The surface this antibody Fv covered on a bacterial MPN domain-containing protein was mostly loop, with short stretches of helix and strand, and it mixed exposed backbone with hydrophobic and charged side chains. All structures and effects on binding described here came from computational prediction, and none was measured.

The target sequence: MNVRIPKDGNGRIEGGLDIARIMRKILLRQNKLHRKKEYFWTIGLSVKNDIEYIELLTIGVLNKNNVDPVEVFNFTVAKKCKRIILCHNHPSGDTTPSLPDKHITQKIKKGAEVLNIELLDHLIICEGKEFSSFAALKLL

The starting design: VH: QVQLVQSGAEVKKPGASVKVSCKAFGYTFTTYPIHWVRQAPGQGLEWVGWIHPKFGKTNYAQKFQGRVTMTRDTSISTAYMELSRLRSDDTAVYYCARANGFFNFLGIWGQGTMVTVSS VL: DIQMTQSPSSVSASVGDRVTIACRASESIYDKLNWYQQRPGKAPQLLIYATTILESGVPSRFSGSGSGTDFTLTINSLQPEDFATYYCQQVYTDPQTFGGGTKLEIK

A model of the two together, with the target as the first chain:
């Protein structure tokens, strides 16, 4: 599902905070009941590192069995993006990466390497200002 | 405003230890790694290592392994670098810098701490 | 460890000149290269990351190019404030090594 980019999401991306702010706005568009679900998004960057697309891939507990690499890279390949970012939320507010989060990240990283696409990061957000970055945590 | 403020200059004798502090302002301290970079007088930049404040994970350049210890106190948003068994060739300005997670650039630097090791 | 070789070690130039600084990695670092400017007595400041991307507030007269092992910083139309020392840094793998620096001096 292609997601409408918020008005202030049209600038060059320098780091995880930029993406986390944008994705938090998208999360907060959901009503209170829907924010209790886990959403998984992919973000493709243009050659200038602007957001080219945001795609919602899945709703539900994230694991390597429910994320298909073909679906992850579909828009990435179609729009000729060379860089991709993953993002999902933890409804609990605890943004610590789980073991399933780590497993899916490695699966997608291997797929990206085969396709010559760079997986820049995997971000974990919540309703609050807190977020985690796999790249910053040296988990990527 | 985001900034890193370091402790003052230190003079030490060979064989001693030094502990330099780096206090973070204007952002959530646990979000990004802190790197330490040193510069001997008239010389280039040398990477020492990093600490990620969230869980205290570290990585050090091999040259400093066994002599450097990086720690942090999240309650006061402060990172520390301790260098032991000092030699005269450890005389340098020691910088802390905040790394950005995606592109690993050092965008915010402390003012530097001069450490002089003399007999 | 990846060695970074900068050349030249120093260059003299006049205001308005175009200057090119080279940086070479001992093995491929893809586009994982940053450039820093350091004025005397000051901490380094980020100019360029990911080989080509200017940090916010950096004048457009600065540009970066290259990939793999060979990289270039170009300064078009030098200004008085550009006389400083420039460092490249690879950030592909730890230890995140710096080049030896290039001192840009006024002619």
């Amino acid at each position: 599902m292609n997601v409408r980019i918020p008005k202030d999401g049209n600038g060059r991306i320098e780091g995880g905070l930029d993406i986390a702010r944008i994705m938090r706005k998208i999360l907060l568009r959901q009503n209170k009941l829907h924010r209790k679900k886990e959403y998984f998004w992919t973000i493709g960057l243009s050659v200038k590192n602007d957001i080219e697309y945001i795609e919602l891939l899945t709703i539900g507990v994230l694991n390597k069995n429910n994320v298909d690499p073909v679906e992850v890279f579909n828009f990435t390949v179609a729009k000729k993006c060379k860089r991709i970012i993953l993002c999902h939320n933890h409804p609990s507010g605890d943004t610590t990466p789980s073991l399933p989060d780590k497993h899916i990240t490695q699966k997608i990283k291997k797929g990206a390497e085969v396709l010559n696409i760079e997986l820049l990061d995997h971000l974990i957000i919540c309703e609050g200002k807190e977020f985690s970055s796999f790249a910053a945590l040296k988990l990527l | 405003q985001v900034q890193l403020v370091q402790s003052g200059a230190e003079v030490k004798k060979p064989g001693a230890s030094v502990k330099v502090s780096c206090k973070a302002f204007g952002y959530t301290f646990t979000t990004y790694p802190i790197h330490w970079v040193r510069q001997a007088p008239g010389q280039g930049l040398e990477w020492v290592g990093w600490i990620h404040p969230k869980f205290g994970k570290t990585n050090y350049a091999q040259k400093f392994q066994g002599r450097v210890t990086m720690t942090r106190d999240t309650s006061i948003s402060t990172a520390y670098m301790e260098l032991s068994r000092l030699r005269s060739d450890d005389t340098a300005v020691y910088y802390c810098a905040r790394a950005n997670g995606f592109f690993n650039f050092l965008g915010i630097w402390g003012q530097g701490t001069m450490v002089t090791v003399s007999s | 460890d990846i060695q970074m070789t900068q050349s030249p070690s120093s260059v003299s130039a006049s205001v308005g000149d175009r200057v090119t600084i080279a940086c070479r990695a001992s093995e491929s670092i893809y586009d994982k290269l940053n450039w820093y400017q350091q004025r005397p007595g000051k901490a380094p400041q980020l100019l360029i990351y990911a080989t080509t991307i200017l940090e916010s507030g950096v004048p457009s007269r600065f540009s970066g190019s290259g990939s793999g092992t060979d990289f270039t910083l170009t300064i078009n139309s030098l200004q008085p404030e550009d006389f400083a020392t420039y460092y490249c840094q690879q950030v592909y793998t730890d230890p995140q090594t710096f080049g030896g620096g290039t001192k840009l001096e006024i002619k």

Residues are numbered sequentially along each chain, without an antibody numbering scheme. Each candidate was made from the working design, the best so far, and compared with it.

The first edit was light-chain S56A in CDR-L2, where the serine's backbone hydrogen-bonded to target E14. Following this edit, the binder was predicted to bind about as tightly as the start, which remained the working design. The alanine only grazed E14, and heavy-chain F102 lost contact with target I13, so neither interaction seemed to count for much here.

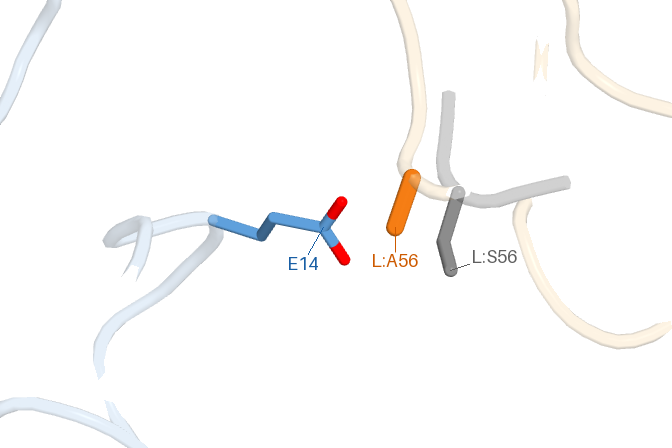
Light-chain S56A beside target E14, with the old side chain gray, the new one orange and the target's residues blue. Throughout, dashed lines are the polar contacts of just the one model drawn; the discussion ignores those that don't recur across predictions.

Heavy-chain G101D replaced a CDR-H3 glycine that just brushed target A135 and A136. Relative to the working design, it was predicted to bind better, and it was carried forward. The aspartate hydrogen-bonded to the backbone of target G16 and packed against S133 and A136. Those gains apparently outweighed the cost of sitting near another negative charge, target D121.

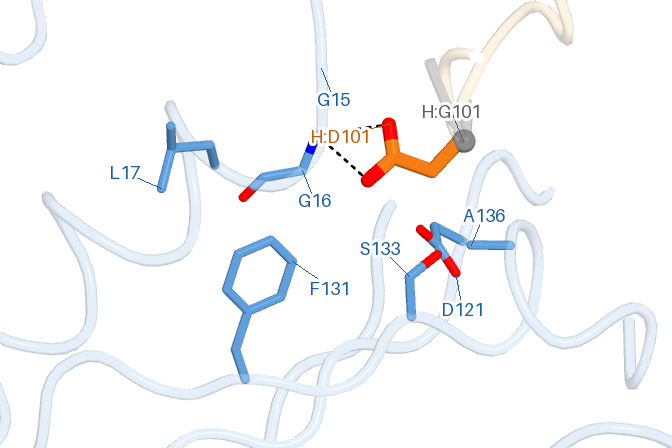
Heavy-chain G101D among target G16, D121, S133 and A136.

Heavy-chain D101A trimmed that aspartate, with its bond to target G16, to a methyl group. In the modelled complex this was a strongly affinity-reducing change. Alanine made only glancing contact with target E14 and G15, while heavy-chain P33, H52 and F55 lost their packing on target A136, L137 and T96, respectively. A new salt bridge from light-chain E55 to target R12 did not compensate. The aspartate may have helped seat the neighboring loops as well as its own.

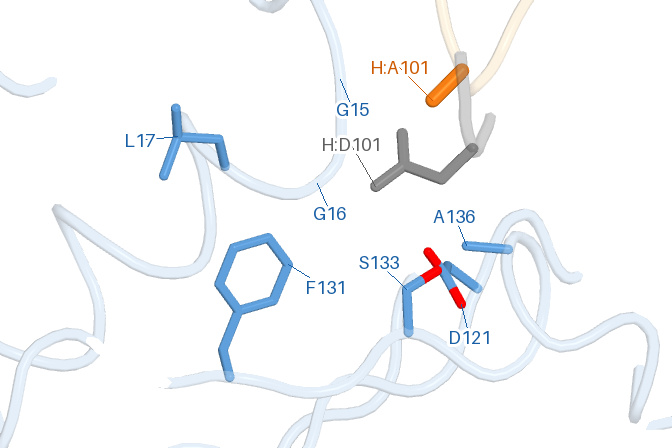
Heavy-chain D101A with target G15, G16, S133 and A136.

Heavy-chain F102V shrank a CDR-H3 ring that lay across target I13, G15, G16, I19, I85, L120 and D121. With this edit, the binder was expected to hold the target about as tightly as before, and phenylalanine stayed. Valine still reached G15, L120 and D121, though light-chain Y49 lost its hold on target E14. A smaller hydrophobic group presumably supplied most of the useful packing.

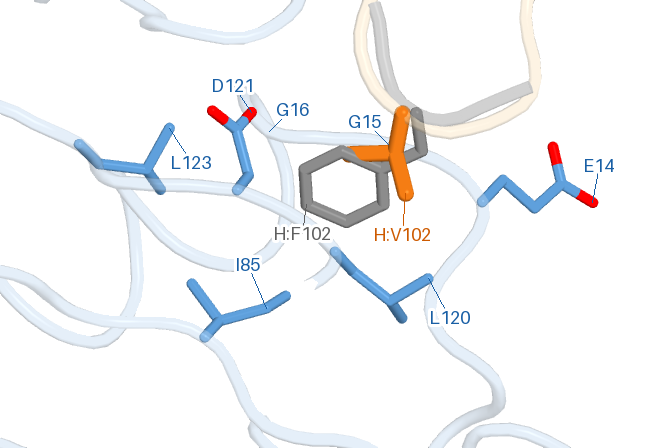
Heavy-chain F102V with target G15, I85, L120 and D121.

In CDR-H2, heavy-chain K54L replaced a lysine that then hydrogen-bonded to target T95 and formed a salt bridge with E130. Against the working design, this candidate was predicted to bind worse. Leucine found no stable partner, and heavy-chain F55 came off target T96. Losing the long, charged side chain was the likely cause.

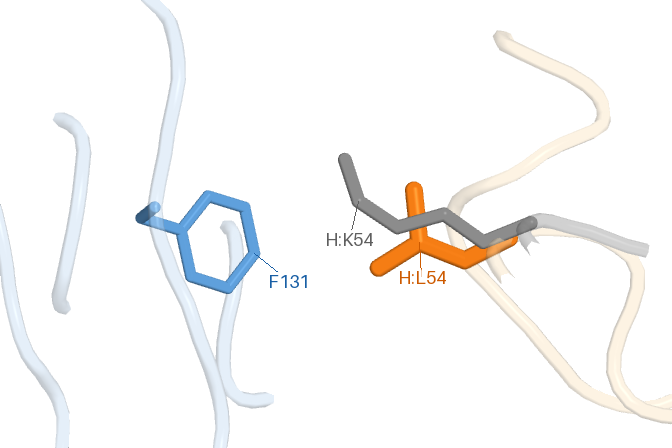
Heavy-chain K54L near target F131, with the old binder laid onto the new pose.

Heavy-chain D101Q put a longer, neutral side chain where aspartate bonded to target G16 and rested on S133 and A136. The change was computed to reduce affinity. Glutamine kept the G16 bond, packed against target G15 and made a backbone-to-backbone bond with E14, but the pose shifted. Heavy-chain R98 gained a salt bridge to E14, while heavy-chain T31, P33 and W50 left target F131, A136 and K138. The extra length seemed to fit only by moving the antibody.

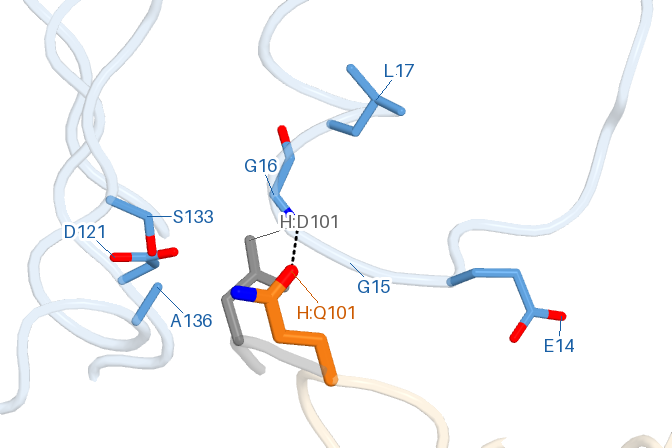
Heavy-chain D101Q with target E14, G15, G16 and A136.

Light-chain E55K reversed the charge of a CDR-L2 glutamate that sat close to target E14. Following the edit, the binder was predicted to bind far more tightly, and it became the working design. The lysine formed a salt bridge with E14, and light-chain S56 gained hydrogen bonds to the same residue. Turning repulsion into attraction probably explained the gain, which came even though heavy-chain F55 lost contact with target T96, and heavy-chain F102 with target I13 and I19.

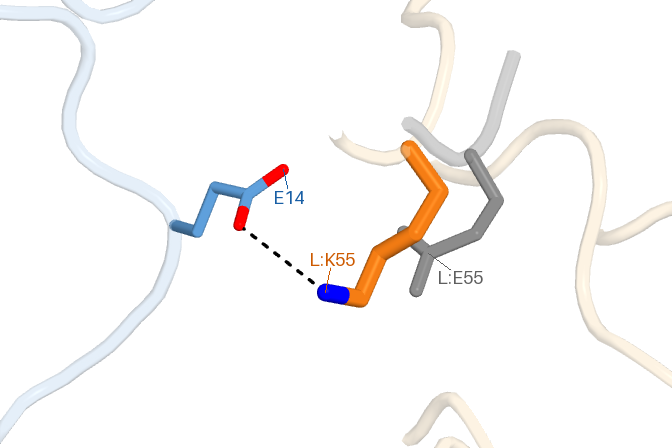
Light-chain E55K beside target E14.

Heavy-chain N100K changed a CDR-H3 asparagine that hydrogen-bonded to the backbone of target E14. Relative to the working design, its predicted binding was far worse. The lysine made no lasting contact with the target. A positive charge near E14 was apparently no substitute for a short amide placed to meet the backbone.

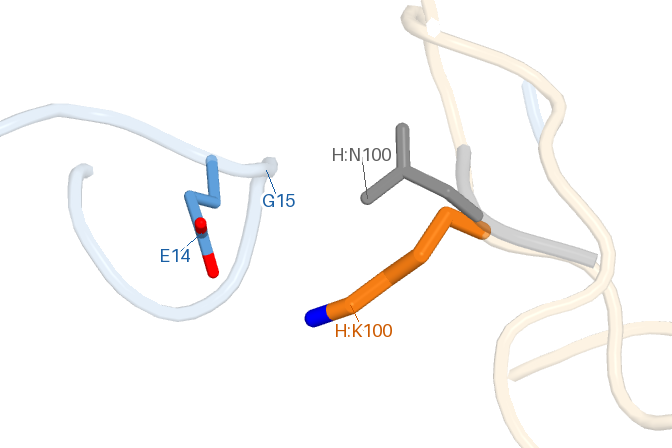
Heavy-chain N100K with target E14 and G15.

Heavy-chain F105L altered a CDR-H3 phenylalanine that by then only skimmed target E14. In the modelled complex, the edit reduced affinity. Leucine touched E14 just as lightly, while light-chain Y49 gained a bond to the backbone of target I13 and light-chain I53 met target N49. These contacts did not explain the loss.

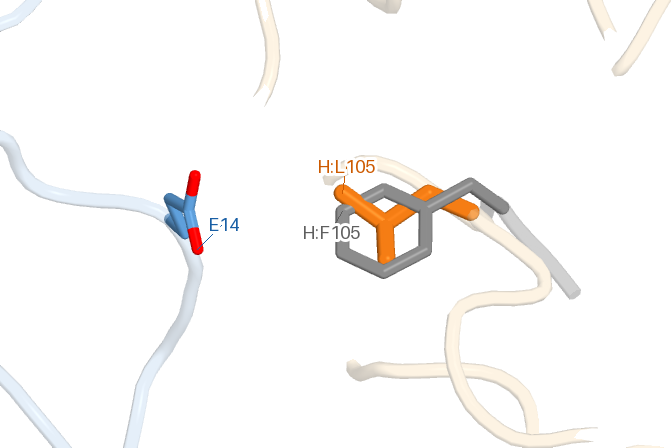
Heavy-chain F105L beside target E14.

Heavy-chain D101Y placed an aromatic ring where aspartate bonded to target G16 and nestled against G15, S133 and A136. After this edit, the binder was expected to bind much less tightly. No reliable pose emerged, so no new contacts could be assigned. The ring may simply have been too large for the space.

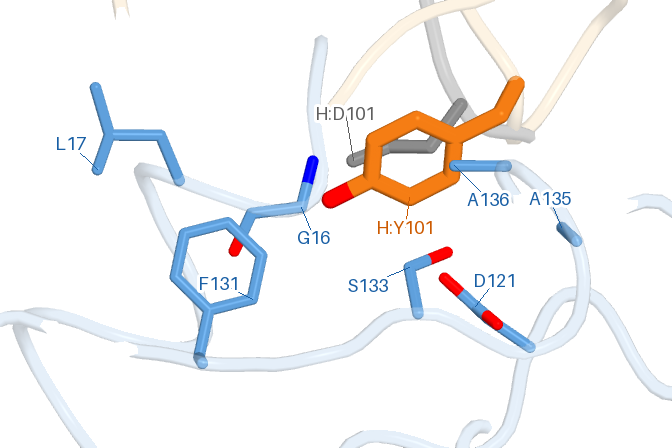
Heavy-chain D101Y with target G16, D121, F131 and A136.

Heavy-chain K54S shortened the CDR-H2 lysine, which in this working design leaned on target L137. The candidate was predicted to bind worse than the working design. Serine held no consistent contact, probably because it could not reach the target.

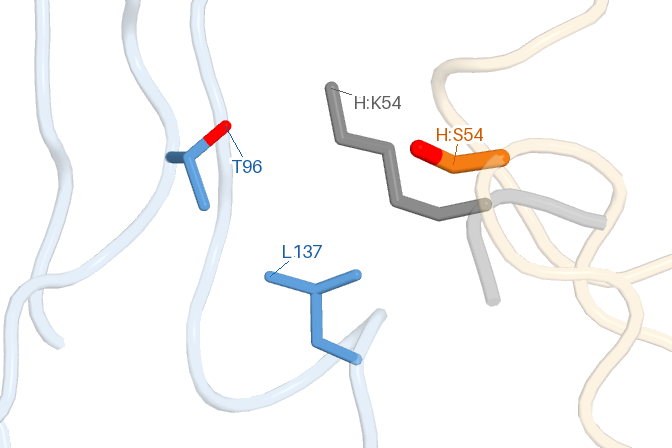
Heavy-chain K54S with target T96 and L137.

Heavy-chain D101L exchanged the aspartate, bonded to target G16 and close to D121, for a hydrophobic side chain of similar shape. The computed effect was a large drop in affinity. Leucine packed against target G16, F131 and S133, and heavy-chain F102 picked up target I19 and L123. However, the G16 hydrogen bond was gone, as was the one from heavy-chain H52 to the backbone of target A136. Packing alone did not seem able to replace a polar group here.

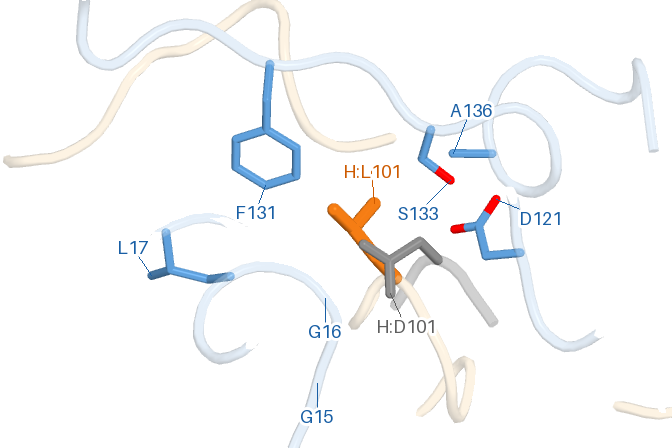
Heavy-chain D101L with target G16, F131, S133 and A136.

Heavy-chain K54N put a short amide in place of the lysine resting on target L137. With this edit, the binder was predicted to bind less tightly. Asparagine still touched L137, and heavy-chain F102 regained target I19, so the contacts gave no clear reason. Lysine's charge or reach may have mattered, since leucine, serine and asparagine all lacked both.

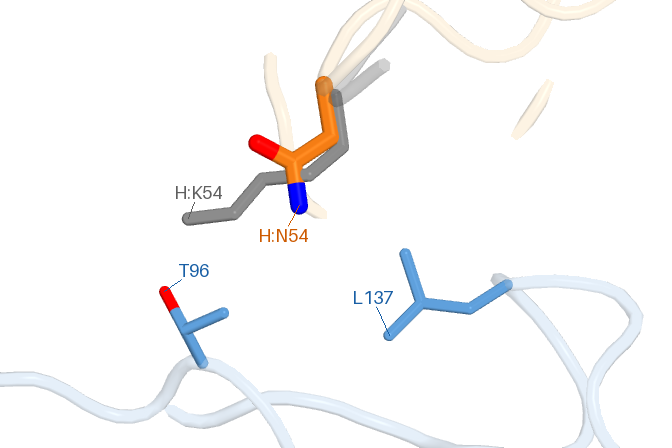
Heavy-chain K54N with target T96 and L137.

Heavy-chain D101R reversed the charge of the aspartate that bonded to target G16 near the acidic D121. Relative to the working design, modelled binding was far worse. The complex could not be placed with confidence. Any attraction to D121 was presumably outweighed by the difficulty of fitting so long a side chain.

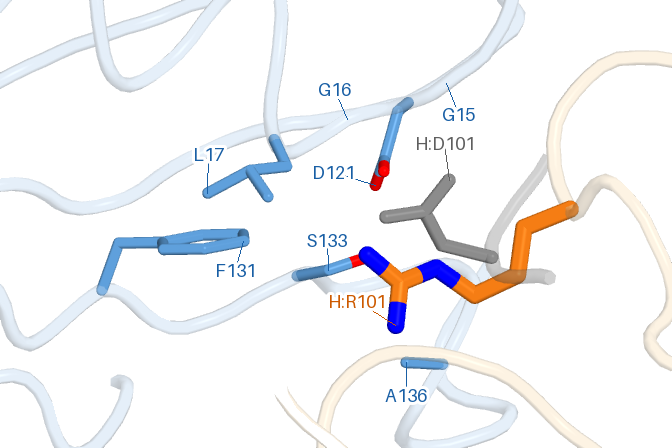
Heavy-chain D101R with target G16, D121, S133 and A136.

Heavy-chain D101T offered a small hydroxyl-bearing side chain where aspartate met target G15, G16, S133 and A136. The change was predicted to be roughly affinity-neutral, and aspartate was retained. Threonine kept the bond to the G16 backbone and packed against target G16, F131, S133 and A136. This suggested that the position needed a compact hydrogen-bonding group, with or without a negative charge.

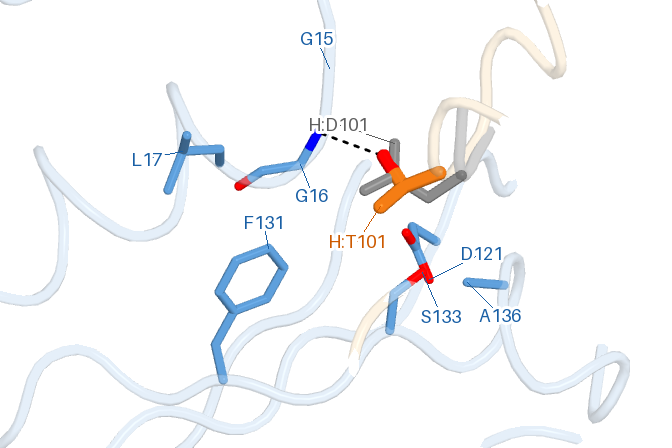
Heavy-chain D101T with target G16, F131, S133 and A136.

Heavy-chain H52V replaced a CDR-H2 histidine that hydrogen-bonded to the backbone of target A136 and lay against A136 and L137. Following this edit, the binder was predicted to bind more tightly, and it became the working design. Valine gave up the bond and packed against target L137 and K138. Nearby, heavy-chain K54 gained a hydrogen bond and packing with target T96, and heavy-chain F55 reached target L139. The smaller, hydrophobic side chain probably let the loop settle more snugly on the target's C-terminal stretch.

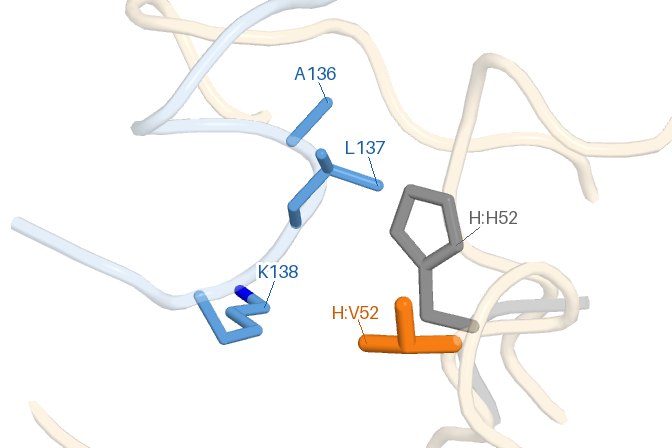
Heavy-chain H52V with target A136, L137 and K138.

The best design overall carried heavy-chain G101D, light-chain E55K and heavy-chain H52V. It was predicted to bind far better than the start, with a confidently modelled interface.

Its sequence: VH: QVQLVQSGAEVKKPGASVKVSCKAFGYTFTTYPIHWVRQAPGQGLEWVGWIVPKFGKTNYAQKFQGRVTMTRDTSISTAYMELSRLRSDDTAVYYCARANDFFNFLGIWGQGTMVTVSS VL: DIQMTQSPSSVSASVGDRVTIACRASESIYDKLNWYQQRPGKAPQLLIYATTILKSGVPSRFSGSGSGTDFTLTINSLQPEDFATYYCQQVYTDPQTFGGGTKLEIK

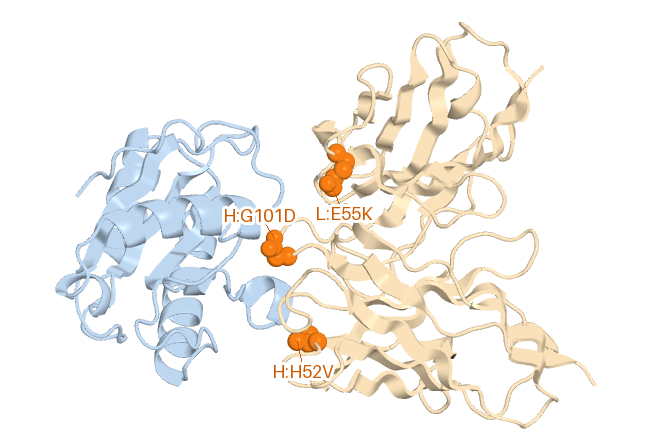
The whole final complex, with the target pale blue, the binder pale orange and the side chains that differ from the start as orange spheres.

The predictions favored a binder that gripped the target's E14 to G16 segment through both backbone and charge. That meant asparagine at heavy-chain 100 for the E14 backbone, aspartate or threonine at heavy-chain 101 for the G16 backbone, and lysine at light-chain 55 for the E14 carboxylate. Around target L137, they favored valine at heavy-chain 52 and lysine at heavy-chain 54. Heavy-chain 102 accepted either phenylalanine or valine, and light-chain 56 tolerated alanine, though that was tested only before its neighbor became lysine. The things to avoid were an acid at light-chain 55, lysine at heavy-chain 100, shorter neutral residues at heavy-chain 54, leucine in place of heavy-chain F105, and any long, bulky or nonpolar side chain at heavy-chain 101.